Biochemist: The target is a BolA family transcriptional regulator from Gammaproteobacteria, and the chain shown may be only one domain of it.
Target sequence: MNSRIDIIEQILRQELNIHELIIEDEGHLHKGHKPAKEGKMHLRISIVSDDFIDSSPIQRHQIIYSLLAEFLKDELHALSLELKTIEEMGVD
The binder is a nanobody, and both chains are numbered sequentially from their first residue.
Starting binder sequence: QVQLAESGGGLVQAGGSLRLSCAASGRSLSSYTMGWFRQAPGKERDFVAGIKRVLGNTYYADSVKGRFTITRDNYKNTLYLQMDSLKPEDTAVYYCKGLGLGLDTKRLEDVWGQGTLVTVSS

The two are predicted to dock like this:
């Protein structure tokens, strides 16, 4: 345990009641080599949680950025988010 | 490192009120999920109230719901517990707790204050 991804998951689950969580390392999709050289992560995070029901799409992003602020400073180069409620899971 | 210092405990008669304060130094309370716990003599430390770090919603043990209110003032870097309608069974040492990422360890860690005694007389 104690990988950076495991700690990110702990932070998210501590704050949110999560019905579904997918964290993908997308480092191979970034065109530059700087994130790998610096050891920074490129993550795609998908979350299904009814804690988002009263939040706009912008507010949902702000919640996640606030939760991961320490990682955004030094550990994450890029962060892609998909943030939905249970009702929104089947909607494209 | 965050340092937590509780104050505001004391002796109060049943039905009375107290407000506990937890002053934080070293780091902002906004970096922590904050809560209050209490330990009565001979008992384990029990959850009392908490406030989410980012969502800001509050949650309470059933035994205090409706009587206690947790609030957070990020400007003063202080957590509060307003305790109303106090009962003798509320007698305990009250502790402030923060849960957050240890900057050196990169792990979620608990930080506790020293505690403040609340005694509710009948």
Where does it sit on the target?

Structural biologist: On a mostly helical face that mixes greasy and acidic residues. Everything here, poses and rankings alike, is computed; none of it is an experimental finding. In the model, the binder's CDR2 does much of the work: Lys52, Arg53, Val54 and Leu55 line up along the target's Gln14, Glu15, Asp51, Ile63, Ser66 and Leu67. From CDR3, Leu99 meets Gln14, Leu101 covers Glu70 and Phe71, and Leu108 covers Gln10 and Ile11. Arg27 in CDR1 forms a salt bridge with Glu70.

Biochemist: Start with R53Y + K106R. What do those positions do before the change?

Structural biologist: Arg53's side chain hydrogen-bonds to the backbone of the target's Ser66 and Leu67 and lies against Leu67, while its own backbone bonds to Glu15. Lys106, in CDR3, only grazes Ile7 and Glu75. The double mutant underperforms the template in silico, so the template stays. The model can't place the variant reliably, so its new contacts are unknown, and the two mutations can't be separated.

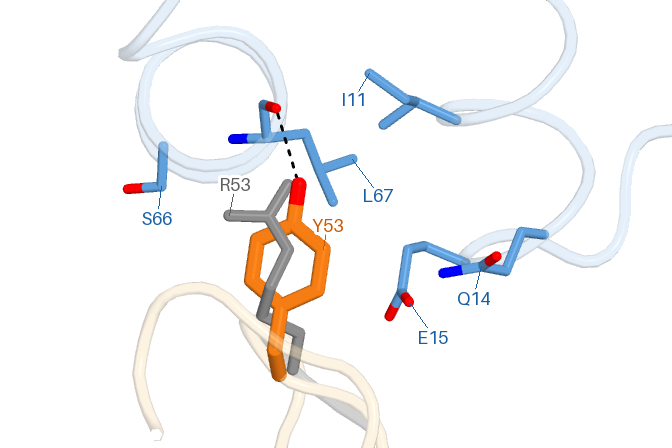
R53Y in close-up, with the old side chain in gray, the new one in orange and the target's Gln14, Glu15, Ser66 and Leu67 in blue. These views use one predicted model apiece and draw its polar contacts as dashes; the text counts only contacts that most of the models share.

Biochemist: Next is L55H + R107N, one mutation in CDR2 and one in CDR3.

Structural biologist: Leu55 nestles among the target's Glu15, Leu16, Asp51 and Ile63, and its backbone bonds to Glu15. Arg107 merely brushes Ile7. This pair also underperforms in silico, and again no trustworthy pose comes out. Polar histidine is probably a poor swap for leucine beside Leu16 and Ile63, but the pair alone can't prove that.

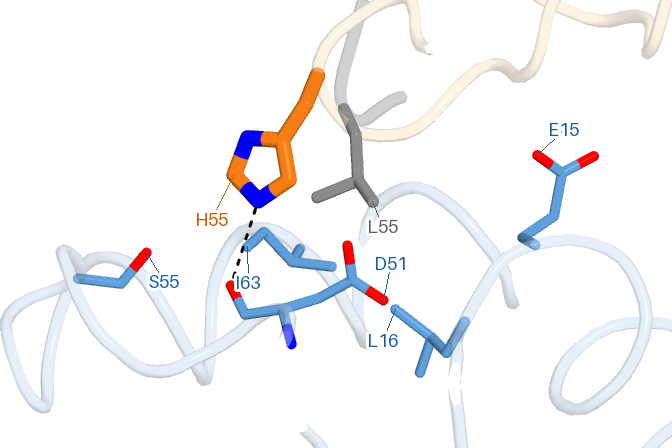
L55H beside the target's Glu15, Leu16, Asp51 and Ile63.

Biochemist: Back to position 53, with R53Q on its own. Glutamine is shorter than arginine and uncharged.

Structural biologist: So the side-chain bonds to Ser66 and Leu67 are at stake. The mutant outperforms the template in silico and becomes the new template. Yet those side-chain bonds disappear, as does the packing on Leu67; only the backbone bond to Glu15 remains. The contacts don't explain the gain.

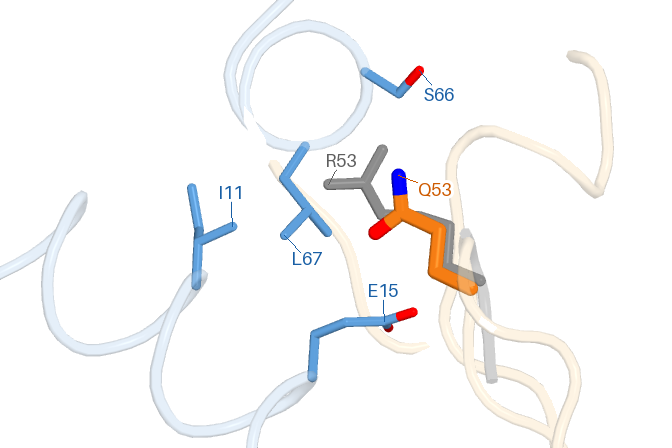
R53Q beside the target's Glu15, Ser66 and Leu67.

Biochemist: With Gln53 in place, what about S31D in CDR1?

Structural biologist: Ser31 has no lasting contact with the target. The mutant performs on a par with the template in silico, and the template is kept. Asp31 touches nothing either. Arg107 now rests on the target's Asn2, but that brings no predicted benefit.

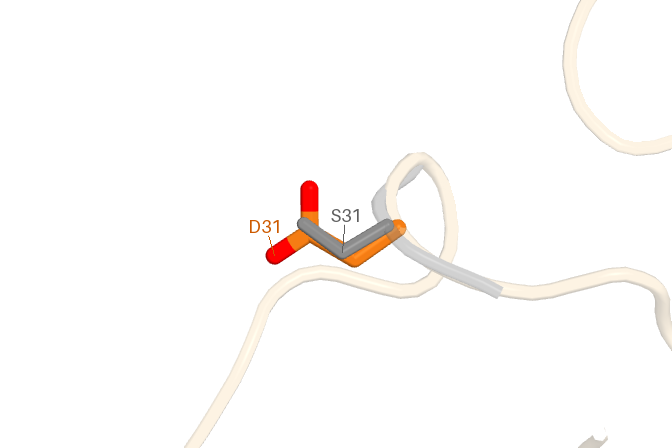
S31D, at a position with no target residue close enough to draw.

Biochemist: Now L55R + L101M, which touches two of the leucines at the interface.

Structural biologist: In this template Leu55 packs on Glu15, Asp51 and Ile63 and keeps its backbone bond to Glu15. Leu101 covers Glu70 and Phe71. The double mutant falls far short of the template in silico, and its pose can't be trusted. Arginine could in principle suit the acidic neighbors, but it is also large and charged beside Ile63. How the damage divides between the two mutations is unknown.

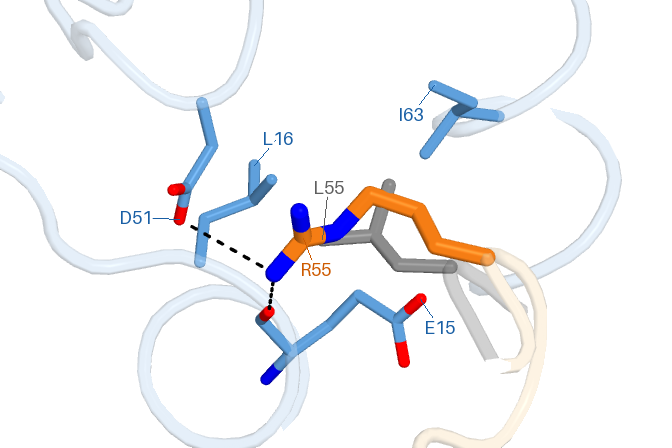
L55R beside the target's Glu15, Leu16, Asp51 and Ile63.

Biochemist: And the neighbor, V54H?

Structural biologist: Val54 sits against Ile63, Ser66 and Leu67, with a backbone bond to Glu15. V54H underperforms by a wide margin in silico and is dropped. The model offers no dependable contacts for His54. The likely reason is that a bulkier, polar ring replaces a small greasy side chain next to Ile63 and Leu67.

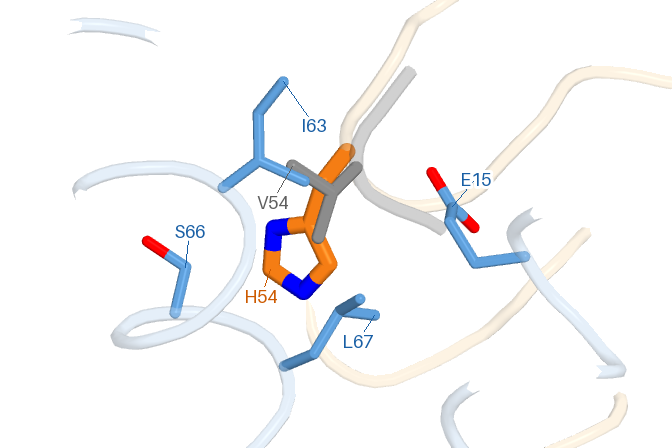
V54H beside the target's Glu15, Ile63, Ser66 and Leu67.

Biochemist: Y59Q lies at the far end of CDR2. Does Tyr59 touch the target?

Structural biologist: Not steadily, and neither does Gln59. The mutant matches the template in silico, which fits a position outside the working interface. The template doesn't change.

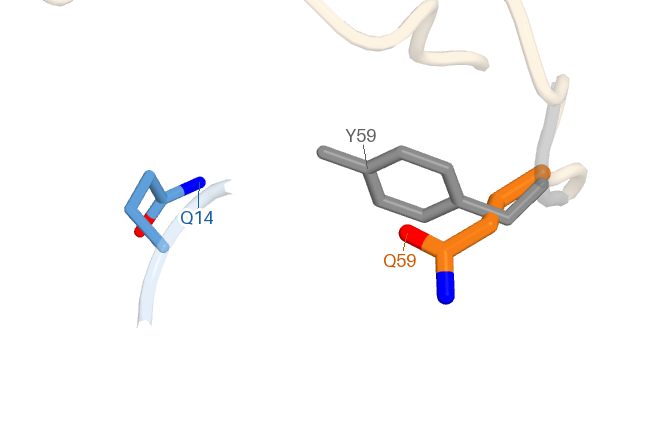
Y59Q, with the target's Gln14 drawn.

Biochemist: Then L55V + L101R. The first is a small trim, the second puts a positive charge near Glu70.

Structural biologist: Leu55 still packs on Glu15, Asp51 and Ile63, and Leu101 on Glu70 and Phe71. The pair does far worse than the template in silico, with no reliable pose. Any attraction between Arg101 and Glu70 evidently doesn't rescue it. Whether Val55 does harm by itself stays open.

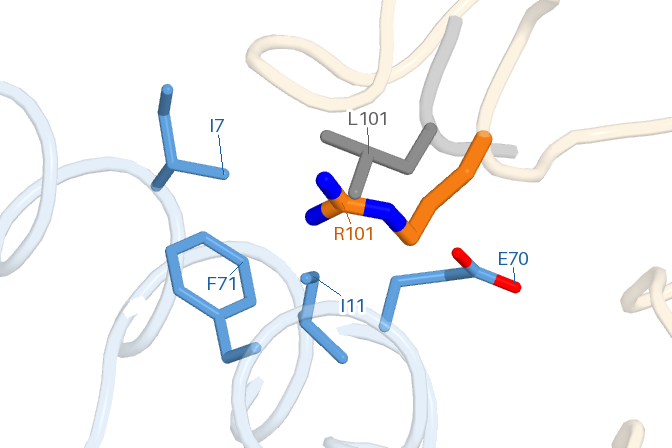
L101R beside the target's Ile7, Ile11, Glu70 and Phe71.

Biochemist: L55H came up earlier with a partner. What happens when it is tested alone?

Structural biologist: The contacts at stake are the same: Glu15, Asp51 and Ile63, plus the backbone bond to Glu15. Alone, L55H underperforms heavily in silico, and the model again can't settle on a pose. So histidine is predicted to be harmful here without any help from position 107, probably because it is too polar for the spot.

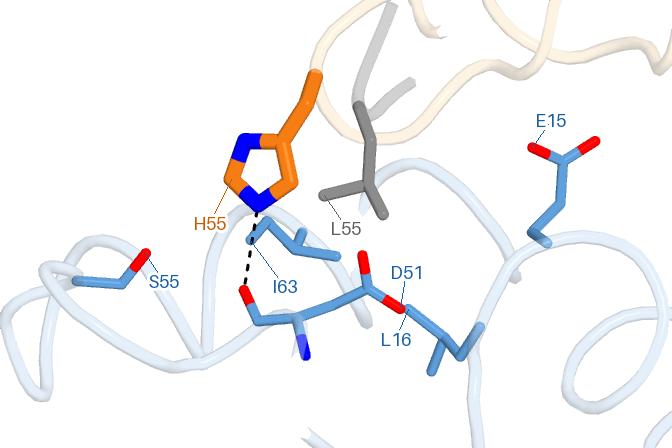
L55H as a single mutation, beside the target's Glu15, Leu16, Asp51 and Ile63.

Biochemist: Position 107 also gets its own test, R107Q.

Structural biologist: Arg107 barely reaches Ile7. R107Q outperforms the template in silico and is carried forward. Gln107 packs on the target's Met1 and Ile7, and its side chain hydrogen-bonds to the backbone of Asn2. An uncharged side chain that can both pack and bond seems to use this corner better.

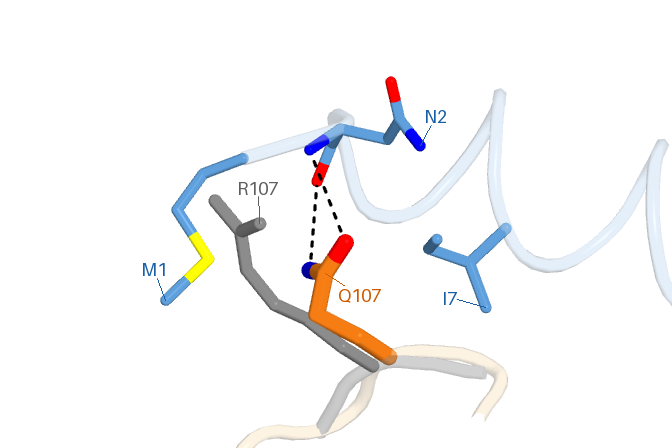
R107Q beside the target's Met1, Asn2 and Ile7.

Biochemist: On that template, K52Y + L55A changes two CDR2 contacts at once.

Structural biologist: Lys52's side chain bonds to the backbone of Gln14 and packs on Glu15; Leu55 fills its usual place by Glu15, Asp51 and Ile63. The double mutant lands far below the template in silico, without a usable pose. Tyrosine gives up a positive charge beside Glu15 and alanine gives up greasy bulk. Either loss could matter, and the pair doesn't say which.

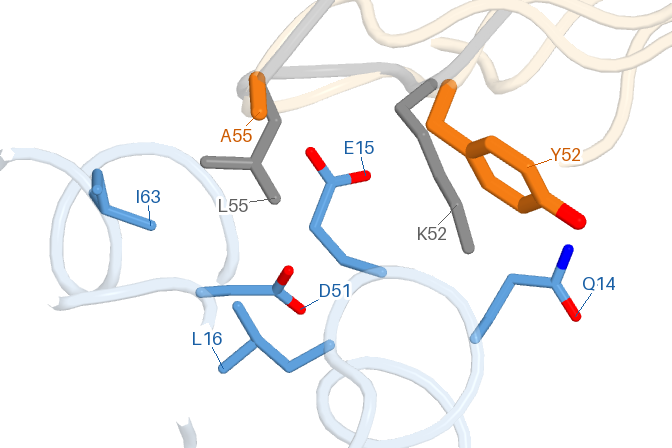
K52Y + L55A laid onto the earlier design's pose, beside the target's Gln14, Glu15, Asp51 and Ile63.

Biochemist: L99N + K106L swaps greasy for polar at one CDR3 position and does the reverse at another.

Structural biologist: Leu99 packs on Gln14, while Lys106 skims Ile7, Glu70, Asp74 and Glu75. Together the mutations outperform the template in silico, and both are kept. Asn99 now hydrogen-bonds to Gln14, Leu106 packs on Glu75, and the binder's Thr33 gains a bond to Gln14. A polar partner for polar Gln14 makes sense, but the credit can't be divided.

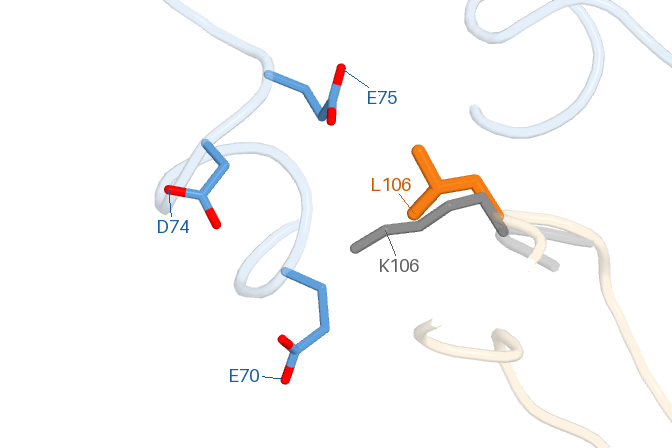
K106L beside the target's Glu70, Asp74 and Glu75.

Biochemist: Position 55 again, with L55I, the same size in a different shape.

Structural biologist: Leu55 holds its familiar contacts with Glu15, Asp51 and Ile63. L55I performs about level with the template in silico, so leucine stays for now. Ile55 keeps the backbone bond to Glu15 and packs on Glu15, Leu16 and Ile63. Equal greasy bulk probably explains the tie.

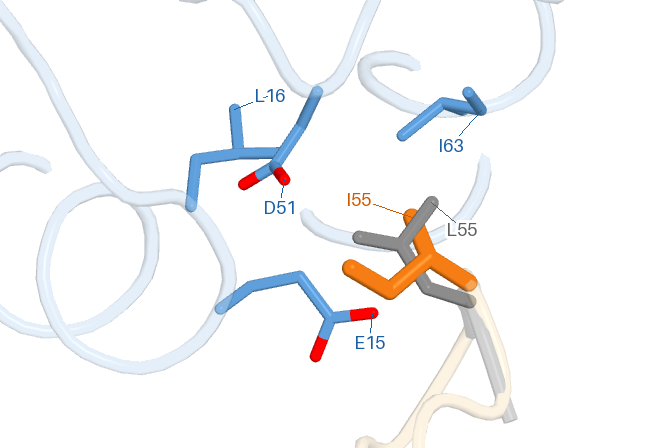
L55I beside the target's Glu15, Leu16, Asp51 and Ile63.

Biochemist: And Q107N, which shortens the new glutamine but keeps its chemistry?

Structural biologist: Gln107 packs on Met1 and Ile7 and bonds to the backbone of Asn2. The shorter mutant underperforms in silico and is set aside. Asn107 only skims Asn2 and Ile7, so reach is the likely problem. Arg27 regains its salt bridge with Glu70, but that doesn't make up the difference.

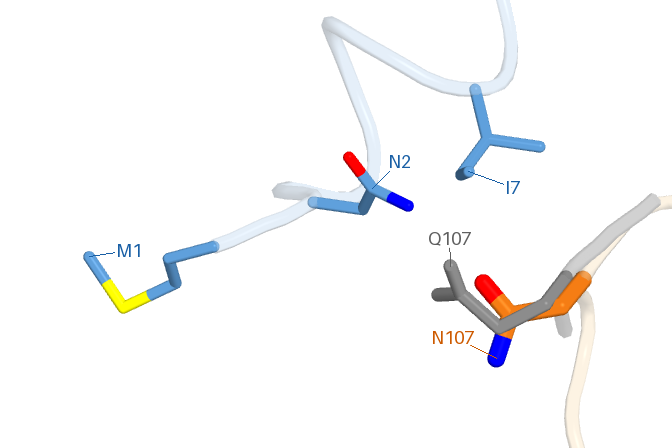
Q107N beside the target's Met1, Asn2 and Ile7.

Biochemist: G102N, in the middle of CDR3?

Structural biologist: Gly102 makes no steady contact with the target, and Asn102 makes none either. The result in silico is a draw, and the template stands.

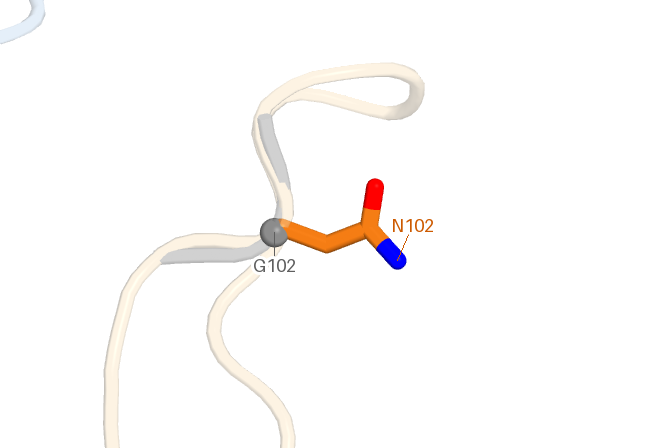
G102N, at a position with no target residue close enough to draw.

Biochemist: Now T33E + L55I, which brings isoleucine back alongside a CDR1 mutation.

Structural biologist: Thr33 hydrogen-bonds to Gln14, and Leu55 sits where it did. The pair outperforms the template in silico and replaces it. Glu33 keeps the bond and also packs on Gln14; Ile55 packs on Glu15, Leu16, Asp51 and Ile63. Since L55I alone made no real difference on this same template, the gain probably depends on T33E, whose longer side chain covers more of Gln14.

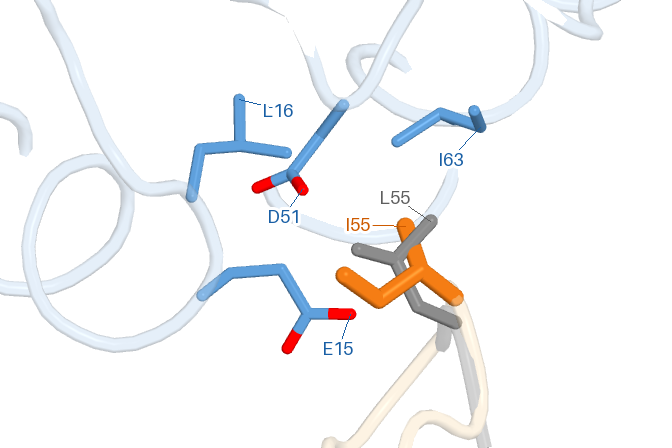
L55I, from the design that also carries T33E, beside the target's Glu15, Leu16, Asp51 and Ile63.

Biochemist: L101F puts an aromatic ring near the target's Phe71.

Structural biologist: Leu101 packs on Glu70 and Phe71. L101F underperforms badly in silico, although Phe101 touches more: Ile7, Ile11, Glu70 and Phe71. Asn99 adds a backbone bond to Gln14, but Leu106 loses Glu75 and Gln107 loses Ile7. The larger ring may be crowding its neighbors out.

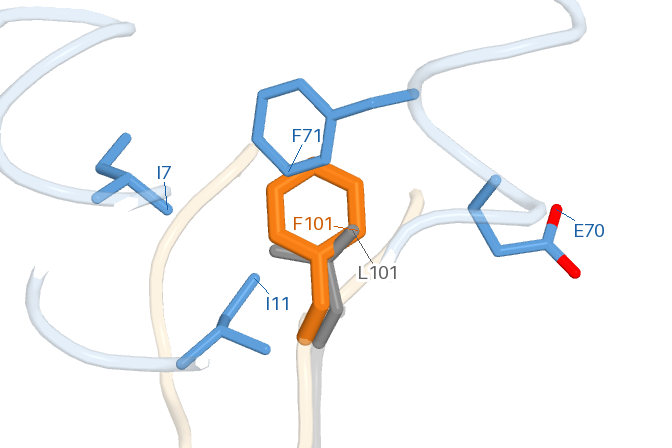
L101F beside the target's Ile7, Ile11, Glu70 and Phe71.

Biochemist: What about N99P + L108A?

Structural biologist: Asn99 bonds to Gln14, and Leu108 packs on Gln10 and Ile11. The pair drops far below the template in silico, with no pose to rely on. Proline's side chain can't replace asparagine's hydrogen bond, and alanine covers less greasy surface. Their shares can't be told apart.

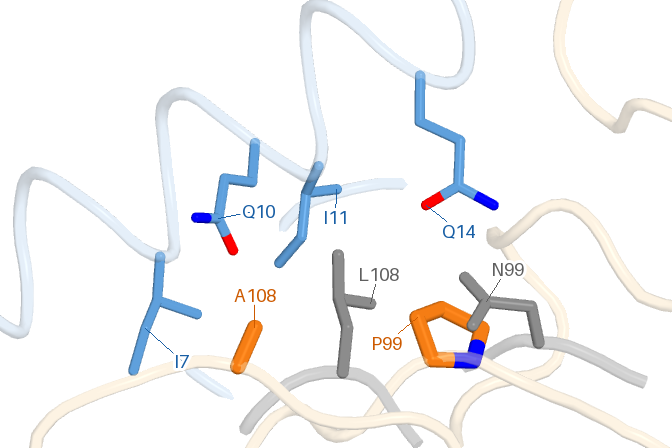
N99P + L108A beside the target's Ile7, Gln10, Ile11 and Gln14.

Biochemist: So which design stands at the end?

Structural biologist: The one carrying R53Q, R107Q, L99N, K106L, T33E and L55I. It outperforms the starting nanobody by a large margin in silico, with a confidently modelled interface.
Best binder sequence: QVQLAESGGGLVQAGGSLRLSCAASGRSLSSYEMGWFRQAPGKERDFVAGIKQVIGNTYYADSVKGRFTITRDNYKNTLYLQMDSLKPEDTAVYYCKGNGLGLDTLQLEDVWGQGTLVTVSS

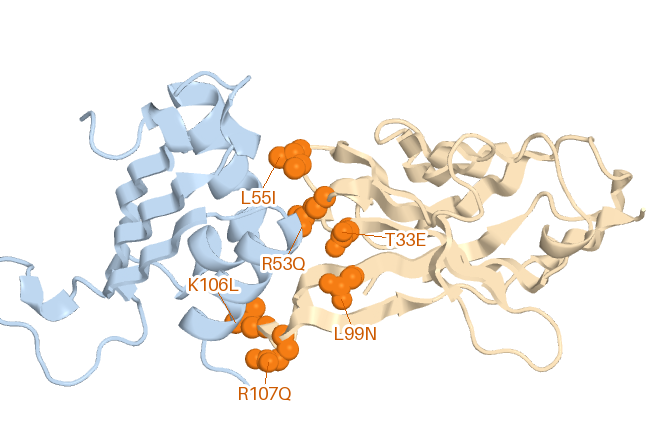
The whole complex, with the target in pale blue, the binder in pale orange and the side chains that differ from the start as orange spheres.

Biochemist: What does this target want from a binder?

Structural biologist: The predictions favor a greasy CDR2 tip. Position 55 wants leucine or isoleucine; histidine fails even alone, while arginine, valine and alanine were seen only in losing pairs. Valine suits position 54, and histidine doesn't. At 53, glutamine beats arginine for reasons the contacts don't show. Lys52 is worth keeping, though its one replacement came with L55A.

Around the target's Gln14, polar side chains look best: glutamate at 33 and asparagine at 99, each with the doubt of a paired test. In CDR3, leucine at 101 is favored over phenylalanine, and Leu108 is best left alone on thinner evidence. Glutamine at 107 has the reach that asparagine lacks and outdoes arginine. Leucine at 106 belongs to a winning pair, so its own share is unknown.

Biochemist: And what should be avoided?

Structural biologist: Polar or oversized side chains in the greasy contacts, and counting contacts as if more were always better: L101F gains some and still loses. Positions 31, 59 and 102 tolerate the changes tried, so they offer little predicted gain.